Student: The target is the Jg15713 protein from Ditrysia: MESDAVETKQVADLAAISVQSRLLPFWRQVPRAWFVQFEAVVDPLKTSDDQKFRYVLQKLEPSDLQHVTDLLYDTPATDKYATIKRRPIKGGV

The starting nanobody, numbered sequentially along its chain, is: QVQLVESGGGVVQAGGSLRLSCAASGSLSSIYIMAWYRQAPGNVRRLVAAILSRDGSTNYEDSVRGRFTISRDNAENTVSLQMNSLKPEDTAIYYCNVLELDDDDDPGPTSWGQGTQVTVSS

Backbone model:
Amino acid sequence: MESDAVETKQVADLAAISVQSRLLPFWRQVPRAWFVQFEAVVDPLKTSDDQKFRYVLQKLEPSDLQHVTDLLYDTPATDKYATIKRRPIKGGV
Amino acid sequence: QVQLVESGGGVVQAGGSLRLSCAASGSLSSIYIMAWYRQAPGNVRRLVAAILSRDGSTNYEDSVRGRFTISRDNAENTVSLQMNSLKPEDTAIYYCNVLELDDDDDPGPTSWGQGTQVTVSS
């Protein structure tokens, strides 16, 4: 039981590390290209809305993160990924 | 379709340096991203570094930041990866990749090179 639970967590941690290592930090000069590349990594894995949102947040630089701080404090109940994807992270557009 | 040819791979001692090159030929859009990926045995292909043709801006995965430098020769559509302070963990097949963009920065076709082996012995 404990061995199986630990093994399952280790497999999940390795999967998350593998996804993150295939992604660059968010690239504000080419956001649409970045999201296409992001979706090419995460969509074949059937990644949940919540997990996609978390992956995007983990790839934002501090300067880009400031444009989505409201989402950090008041996160939507649904459609989290679509919400962060459509944000004009490049300086308030 | 663009053809990509990688070169510069080889065997090097830990702490050493290598410089990879990727030459693009064929019809290439005016705006594109060239990138290096790597794949160690039994692992997935991972993004290492990328450079945007329009302004030369670069992006690096965290494990190589400060050790690897991607650069572009605008006149030759050639991208290089200077790899310093190499570690055994850097051992992999390195692939060049290009993603073409249109005038609205919408992604278009992507092309892959055949790969070049880098082996870092301890």
């Amino acid at each position: 039981m404990e061995s199986d639970a630990v093994e399952t967590k280790q497999v999940a941690d390795l999967a998350a590390i593998s996804v993150q290592s295939r992604l660059l930090p968010f690239w504000r000069q080419v956001p649409r290209a970045w999201f296409v590349q992001f979706e090419a990594v995460v969509d074949p894995l059937k990644t949940s809305d919540d997990q996609k949102f978390r992956y995007v947040l983990q790839k934002l630089e501090p300067s880009d993160l400031q444009h989505v701080t409201d989402l950090l404090y008041d996160t939507p109940a649904t459609d989290k990924y679509a919400t962060i994807k459509r944000r004009p992270i490049k300086g308030g557009v | 379709q663009v053809q990509l040819v990688e070169s510069g791979g080889g065997v090097v001692q830990a702490g050493g340096s290598l410089r990879l090159s990727c030459a693009a030929s064929g019809s290439l859009s005016s705006i594109y991203i060239m990138a290096w990926y790597r794949q160690a045995p039994g692992n997935v292909r991972r993004l290492v570094a990328a450079i945007l043709s329009r302004d030369g801006s670069t992006n690096y995965e965290d494990s190589v930041r400060g050790r690897f430098t991607i650069s572009r020769d605008n006149a030759e559509n050639t991208v290089s990866l200077q790899m310093n302070s190499l570690k055994p963990e850097d051992t992999a097949i390195y692939y060049c990749n290009v993603l073409e963009l249109d005038d609205d920065d919408d992604p278009g076709p992507t092309s892959w090179g055949q790969g070049t082996q880098v082996t870092v012995s301890s």

All structures and effects on binding here come from prediction, not from laboratory measurement.

As a first step, does Leu52Ala enhance affinity over the starting design?

Tutor: Yes, predicted affinity is greatly enhanced, making this the best design so far. In CDR2, Leu52 lies against the target's Trp27 and Val30, while alanine reaches only Trp27. The binder's Tyr32 now meets target Val30 and Ala33, and its Ile33 shifts from Val30 to Ala33. Less bulk may let the surfaces settle together, although the binder loses Arg54's hydrogen bond to target Gln29 and Asp106's salt bridge to target Arg32.

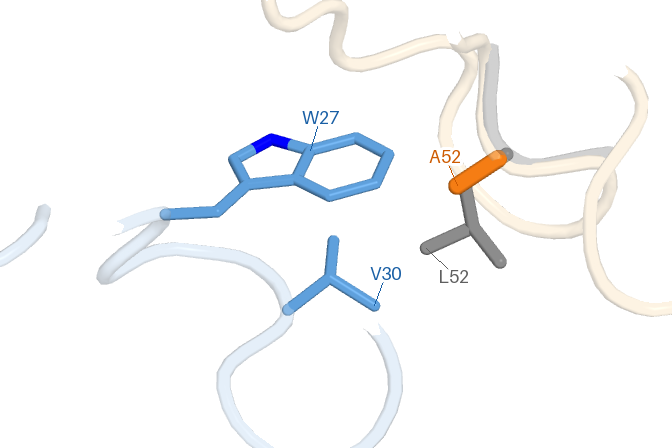
Leu52Ala beside target Trp27 and Val30, with the old side chain gray, the new one orange and target residues blue. Each close-up shows one of several predicted models, with close polar atoms joined by dashes; some don't hold up in repeat predictions, and the text doesn't count them.

Student: Is Asn59Ile a help, a hindrance or neither?

Tutor: A major hindrance, the model predicts. Asn59, in CDR2, touches the target's Leu24 and Trp27 and hydrogen-bonds to its Pro25 backbone. Isoleucine's side chain cannot make that bond, and no reliable binding pose emerges.

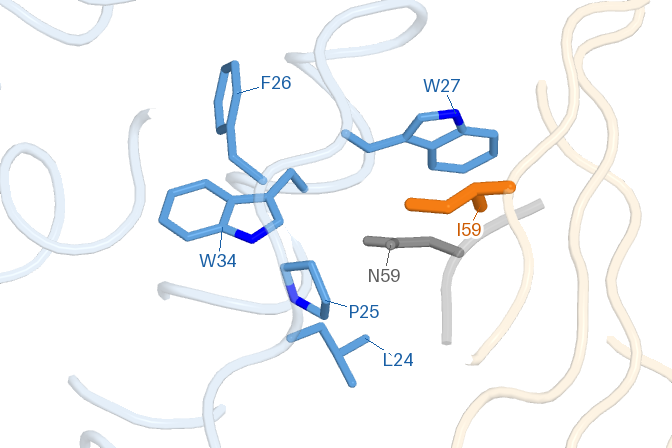
Asn59Ile near target Leu24, Pro25 and Trp27.

Student: How does Thr58Ser affect the bound state?

Tutor: The modelled complex is strongly destabilised, with no convincing pose. CDR2's Thr58 hydrogen-bonds to target Trp27 through its backbone, which serine shares, so contacts don't explain this. Threonine's branching may hold that backbone in shape.

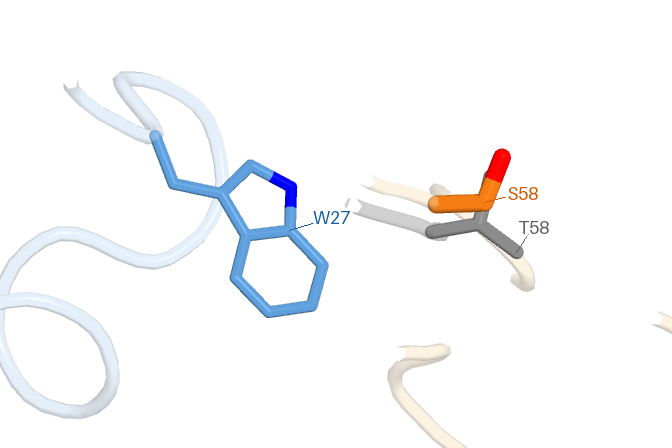
Thr58Ser near target Trp27.

Student: Is Asn59His neutral for binding?

Tutor: No, it's predicted to be very detrimental, leaving the nanobody's placement uncertain. Histidine can donate a hydrogen bond, but its ring may not fit between the target's Leu24 and Trp27 while reaching Pro25.

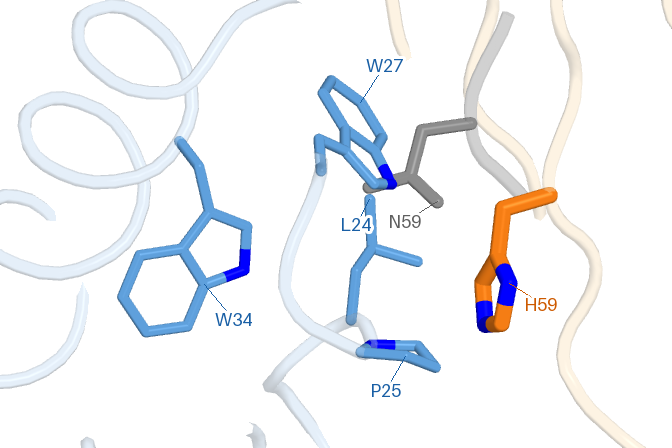
Asn59His near target Leu24, Pro25 and Trp27.

Student: What happens to affinity with Asn59Asp?

Tutor: Predicted affinity falls sharply, and no dependable pose remains. Aspartate keeps asparagine's shape but replaces its hydrogen-bond donor with a negative charge, probably a poor match for the target's Pro25 carbonyl and greasy Leu24.

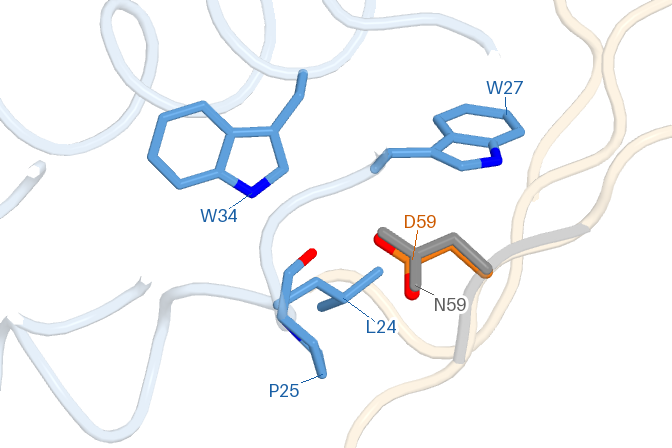
Asn59Asp overlaid on the earlier pose, near target Leu24, Pro25 and Trp27.

Student: Does Tyr32Phe bind more tightly than the best design so far?

Tutor: No, computed affinity is diminished. Without its hydroxyl, this CDR1 ring keeps target Ala33 but loses Val30. The binder's Val44 and Leu99 also part from target Arg22 and Val36, suggesting the hydroxyl helps position the whole nanobody.

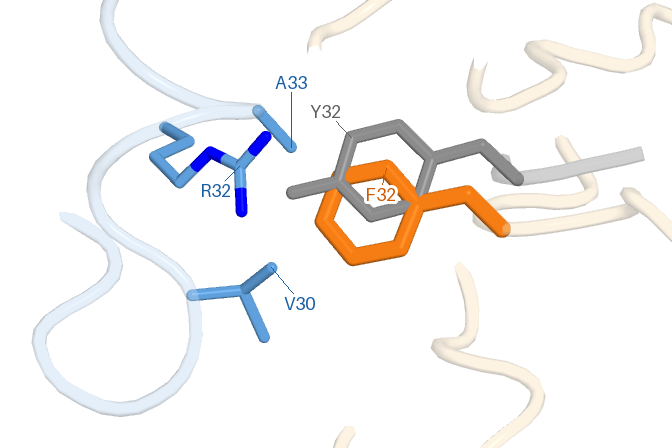
Tyr32Phe near target Val30, Arg32 and Ala33.

Student: What's your verdict on Ser57Glu?

Tutor: A serious hindrance to predicted binding. Ser57 in CDR2 rests against target Gln29, whereas the glutamate variant has no trustworthy pose. A longer, charged side chain may be hard to accommodate there.

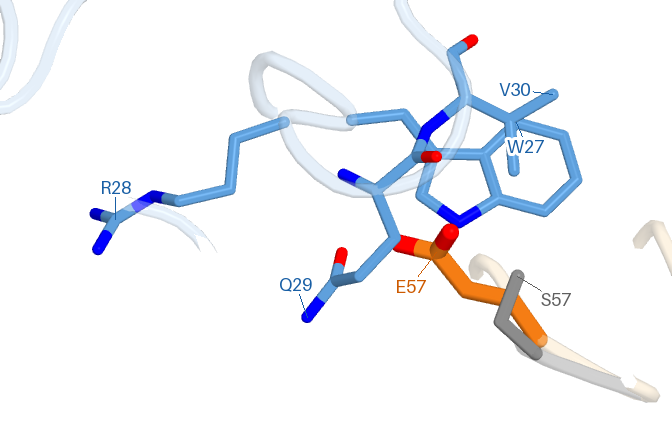
Ser57Glu overlaid on the earlier pose, near target Trp27 and Gln29.

Student: How would you characterise Tyr32Asn's impact on the bound state?

Tutor: It's heavily destabilised in the prediction, with no clear docking arrangement. Small, polar asparagine probably cannot cover the target's Val30 and Ala33 as tyrosine's ring does.

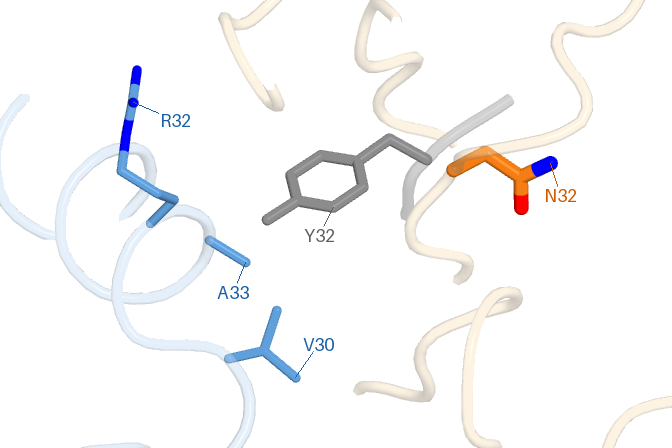
Tyr32Asn near target Val30 and Ala33.

Student: Is Ala50Pro a neutral change?

Tutor: No, it's predicted to be beneficial, and it joins Leu52Ala in the best design so far. Alanine at this CDR2 position touches only target Trp27, while proline also reaches Leu24. The binder's Ser57 gains Trp27, its Glu61 gains Leu24, and its Asp106 regains the salt bridge to target Arg32. The compact ring plausibly fills a hydrophobic gap.

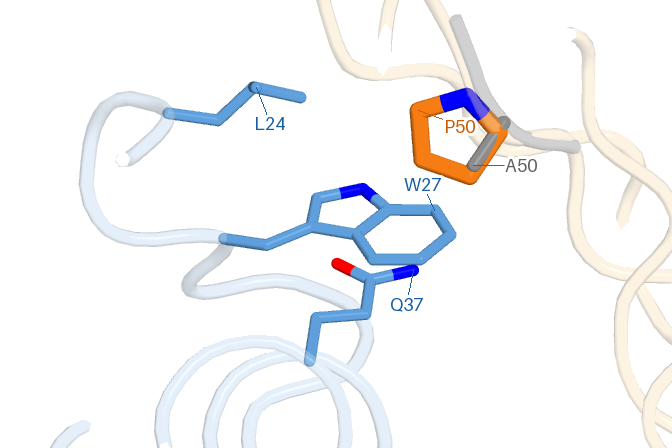
Ala50Pro near target Leu24, Trp27 and Gln37.

Student: Where does affinity go when Leu101Phe is introduced?

Tutor: It's expected to fall steeply. Leu101 in CDR3 only grazes target Arg32, and phenylalanine makes no consistent contact. So small a loss hardly explains the result, though the ring might disturb the loop.

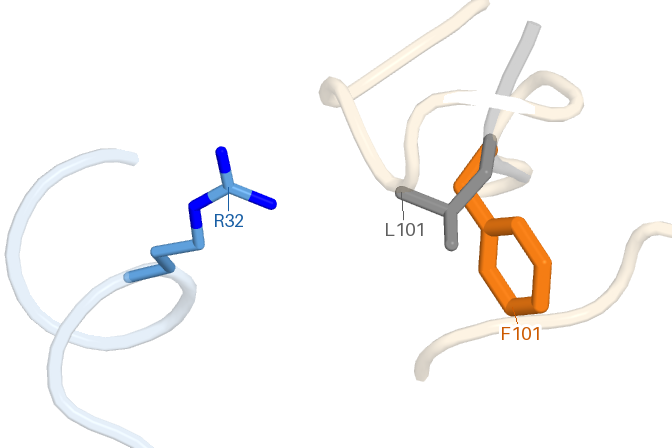
Leu101Phe near target Arg32.

Student: Does Arg54Glu show enhanced affinity?

Tutor: No, predicted affinity is much diminished. Arg54 in CDR2 has no persistent target contact by this step. Glutamate picks up target Val30, but the binder's Asp106 loses its salt bridge to target Arg32. Reversing the charge may shift the pose, though the cause is unclear.

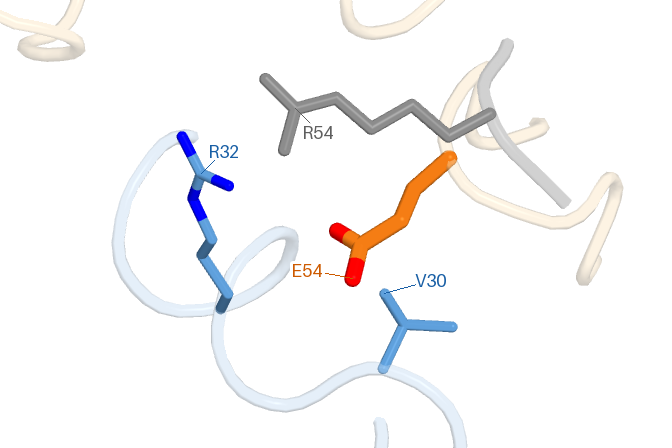
Arg54Glu, with the old binder overlaid on the new pose, near target Val30 and Arg32.

Student: Does Leu99Phe help or hinder?

Tutor: Neither, really, in the prediction, so leucine stays. This CDR3 residue extends its reach from target Val36 to Ala33 and Gln37 too. However, the binder's Tyr32 loses Ala33, and target Arg32 trades its bonds with binder Asp105 and Asp106 for a backbone hydrogen bond from Asp102. Gains and losses seem to cancel.

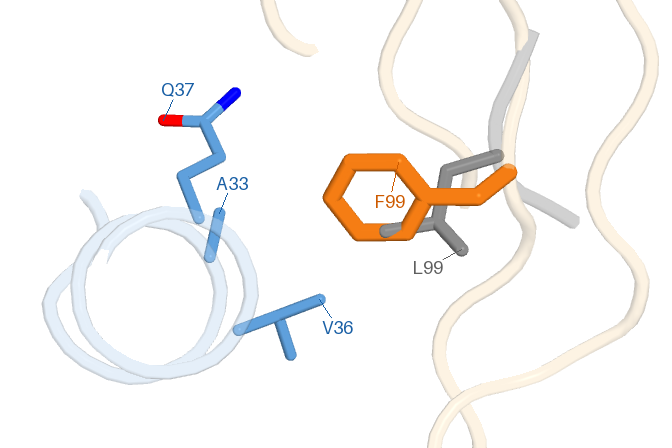
Leu99Phe near target Ala33, Val36 and Gln37.

Student: What does Ser57Met do to the bound state?

Tutor: The computed complex is badly destabilised and has no credible pose. Serine now fits against the target's Trp27 and Gln29. Since uncharged methionine fares as poorly as glutamate, size is the likelier problem.

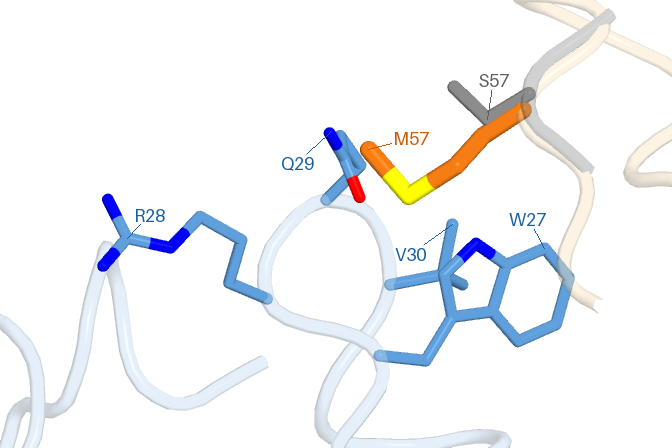
Ser57Met overlaid on the earlier pose, near target Trp27 and Gln29.

Student: Is Thr58Val neutral as far as binding goes?

Tutor: Yes, about neutral in the model, so threonine stays. The backbone hydrogen bond to target Trp27 survives. Valine keeps threonine's branching without its hydroxyl, and serine does the reverse, so shape appears to be what matters.

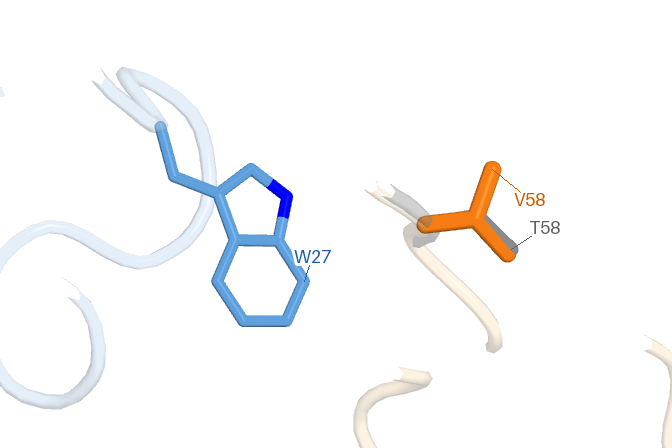
Thr58Val, with the old binder overlaid on the new pose, near target Trp27.

Student: What happens to affinity with Pro107Trp?

Tutor: Predicted affinity drops sharply, and the pose becomes unreliable. Pro107 in CDR3 nestles against the target's Arg32 and Val36. Tryptophan may crowd that helix while removing proline's restraint on the loop.

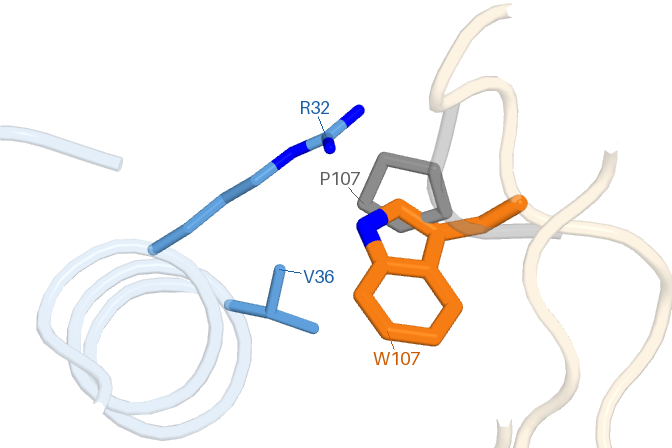
Pro107Trp overlaid on the earlier pose, near target Arg32 and Val36.

Student: Does Asp106Asn improve on the best design so far?

Tutor: No, modelled affinity is greatly diminished. The CDR3 salt bridge to target Arg32 becomes a hydrogen bond. The binder also loses Asp105's backbone bond to that arginine and Tyr32's contact with target Ala33. The negative charge probably helps anchor the loop.

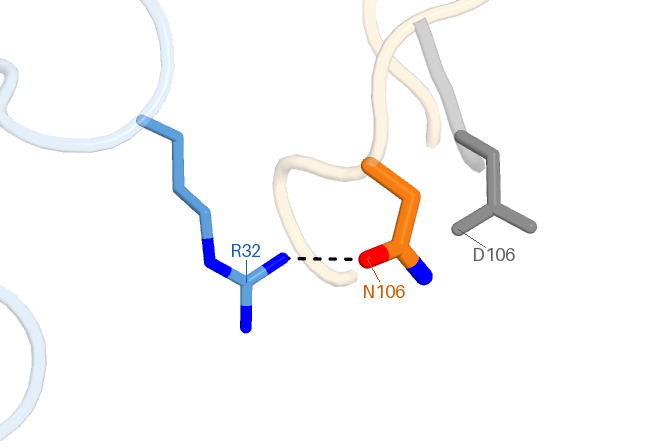
Asp106Asn near target Arg32.

Student: Could you give me your verdict on Pro50Tyr?

Tutor: A large hindrance, as predicted binding goes, with no well-defined pose. The space against the target's Leu24 and Trp27 accepts alanine and suits proline better, but is probably too tight for tyrosine.

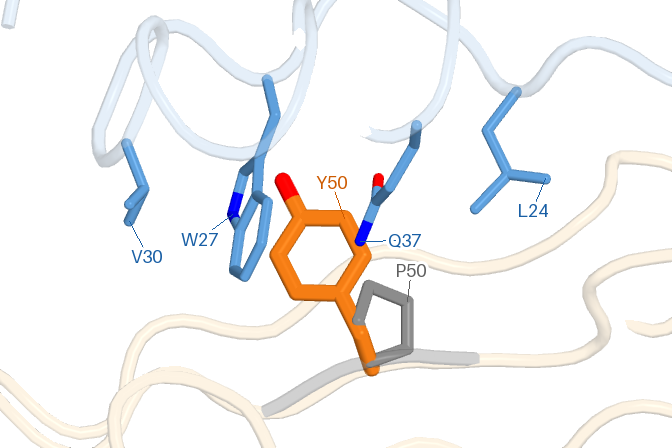
Pro50Tyr overlaid on the earlier pose, near target Leu24 and Trp27.

Student: How does the bound state respond to Asn59Met?

Tutor: It's predicted to be destabilised, though not drastically. Flexible methionine lies against the target's Leu24, Pro25 and Trp27 but gives up the hydrogen bond to Pro25. The binder also loses Glu61's contact with Leu24 and Asp106's salt bridge. Hydrophobic contact apparently cannot replace a well-placed amide.

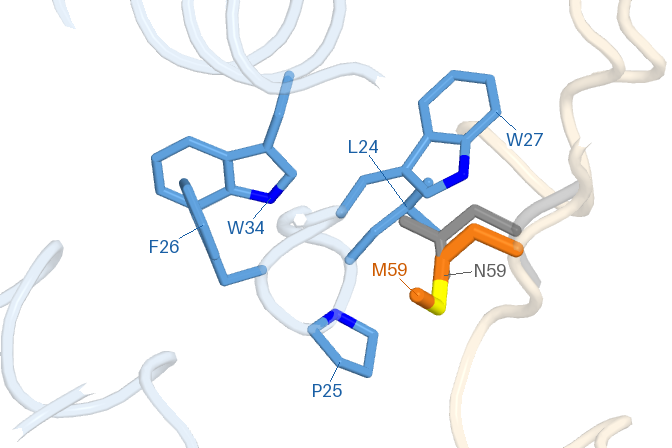
Asn59Met near target Leu24, Pro25 and Trp27.

Student: Which design comes out best overall?

Tutor: Ala50Pro/Leu52Ala, which is predicted to bind far better than the start, with moderate confidence in its interface. Its sequence is: QVQLVESGGGVVQAGGSLRLSCAASGSLSSIYIMAWYRQAPGNVRRLVAPIASRDGSTNYEDSVRGRFTISRDNAENTVSLQMNSLKPEDTAIYYCNVLELDDDDDPGPTSWGQGTQVTVSS

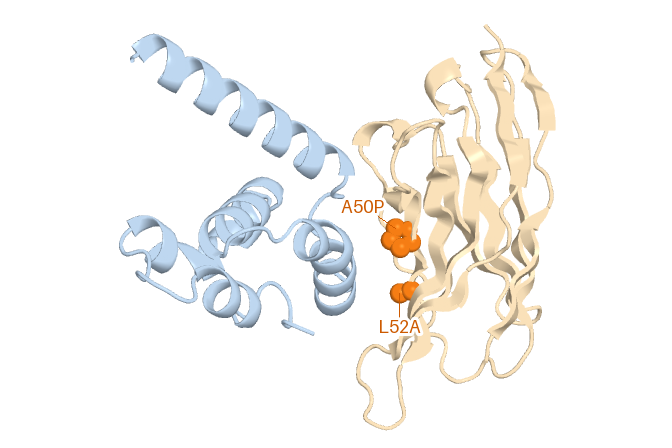
The whole final complex, with the target pale blue, the binder pale orange and the changed side chains as orange spheres.

Student: So what does this target want from a binder?

Tutor: Around the target's loop from Leu24 to Val30, the predictions favor a compact CDR2: proline at 50, alanine at 52, a small serine at 57, a branched threonine or valine at 58, and asparagine at 59 to bond with the target's Pro25 backbone.

Along the target's helix from Arg32 to Gln37, they favor the binder's Tyr32 over Val30 and Ala33, leucine or phenylalanine at 99 against Val36, Asp106 paired with Arg32, and Pro107 beside it. Framework Val44, Arg46 and Leu47 add contacts around target Ser21, Arg22 and Leu24, but no step varies them.

They disfavor bulk at binder positions 50, 52, 57 and 107, every replacement tried for Tyr32 or Asn59, serine at 58, and neutralising Asp106. Arg54 and Leu101 also look worth keeping, despite barely engaging the target. Extra contacts at one position are no guarantee of better predicted binding when others are lost elsewhere.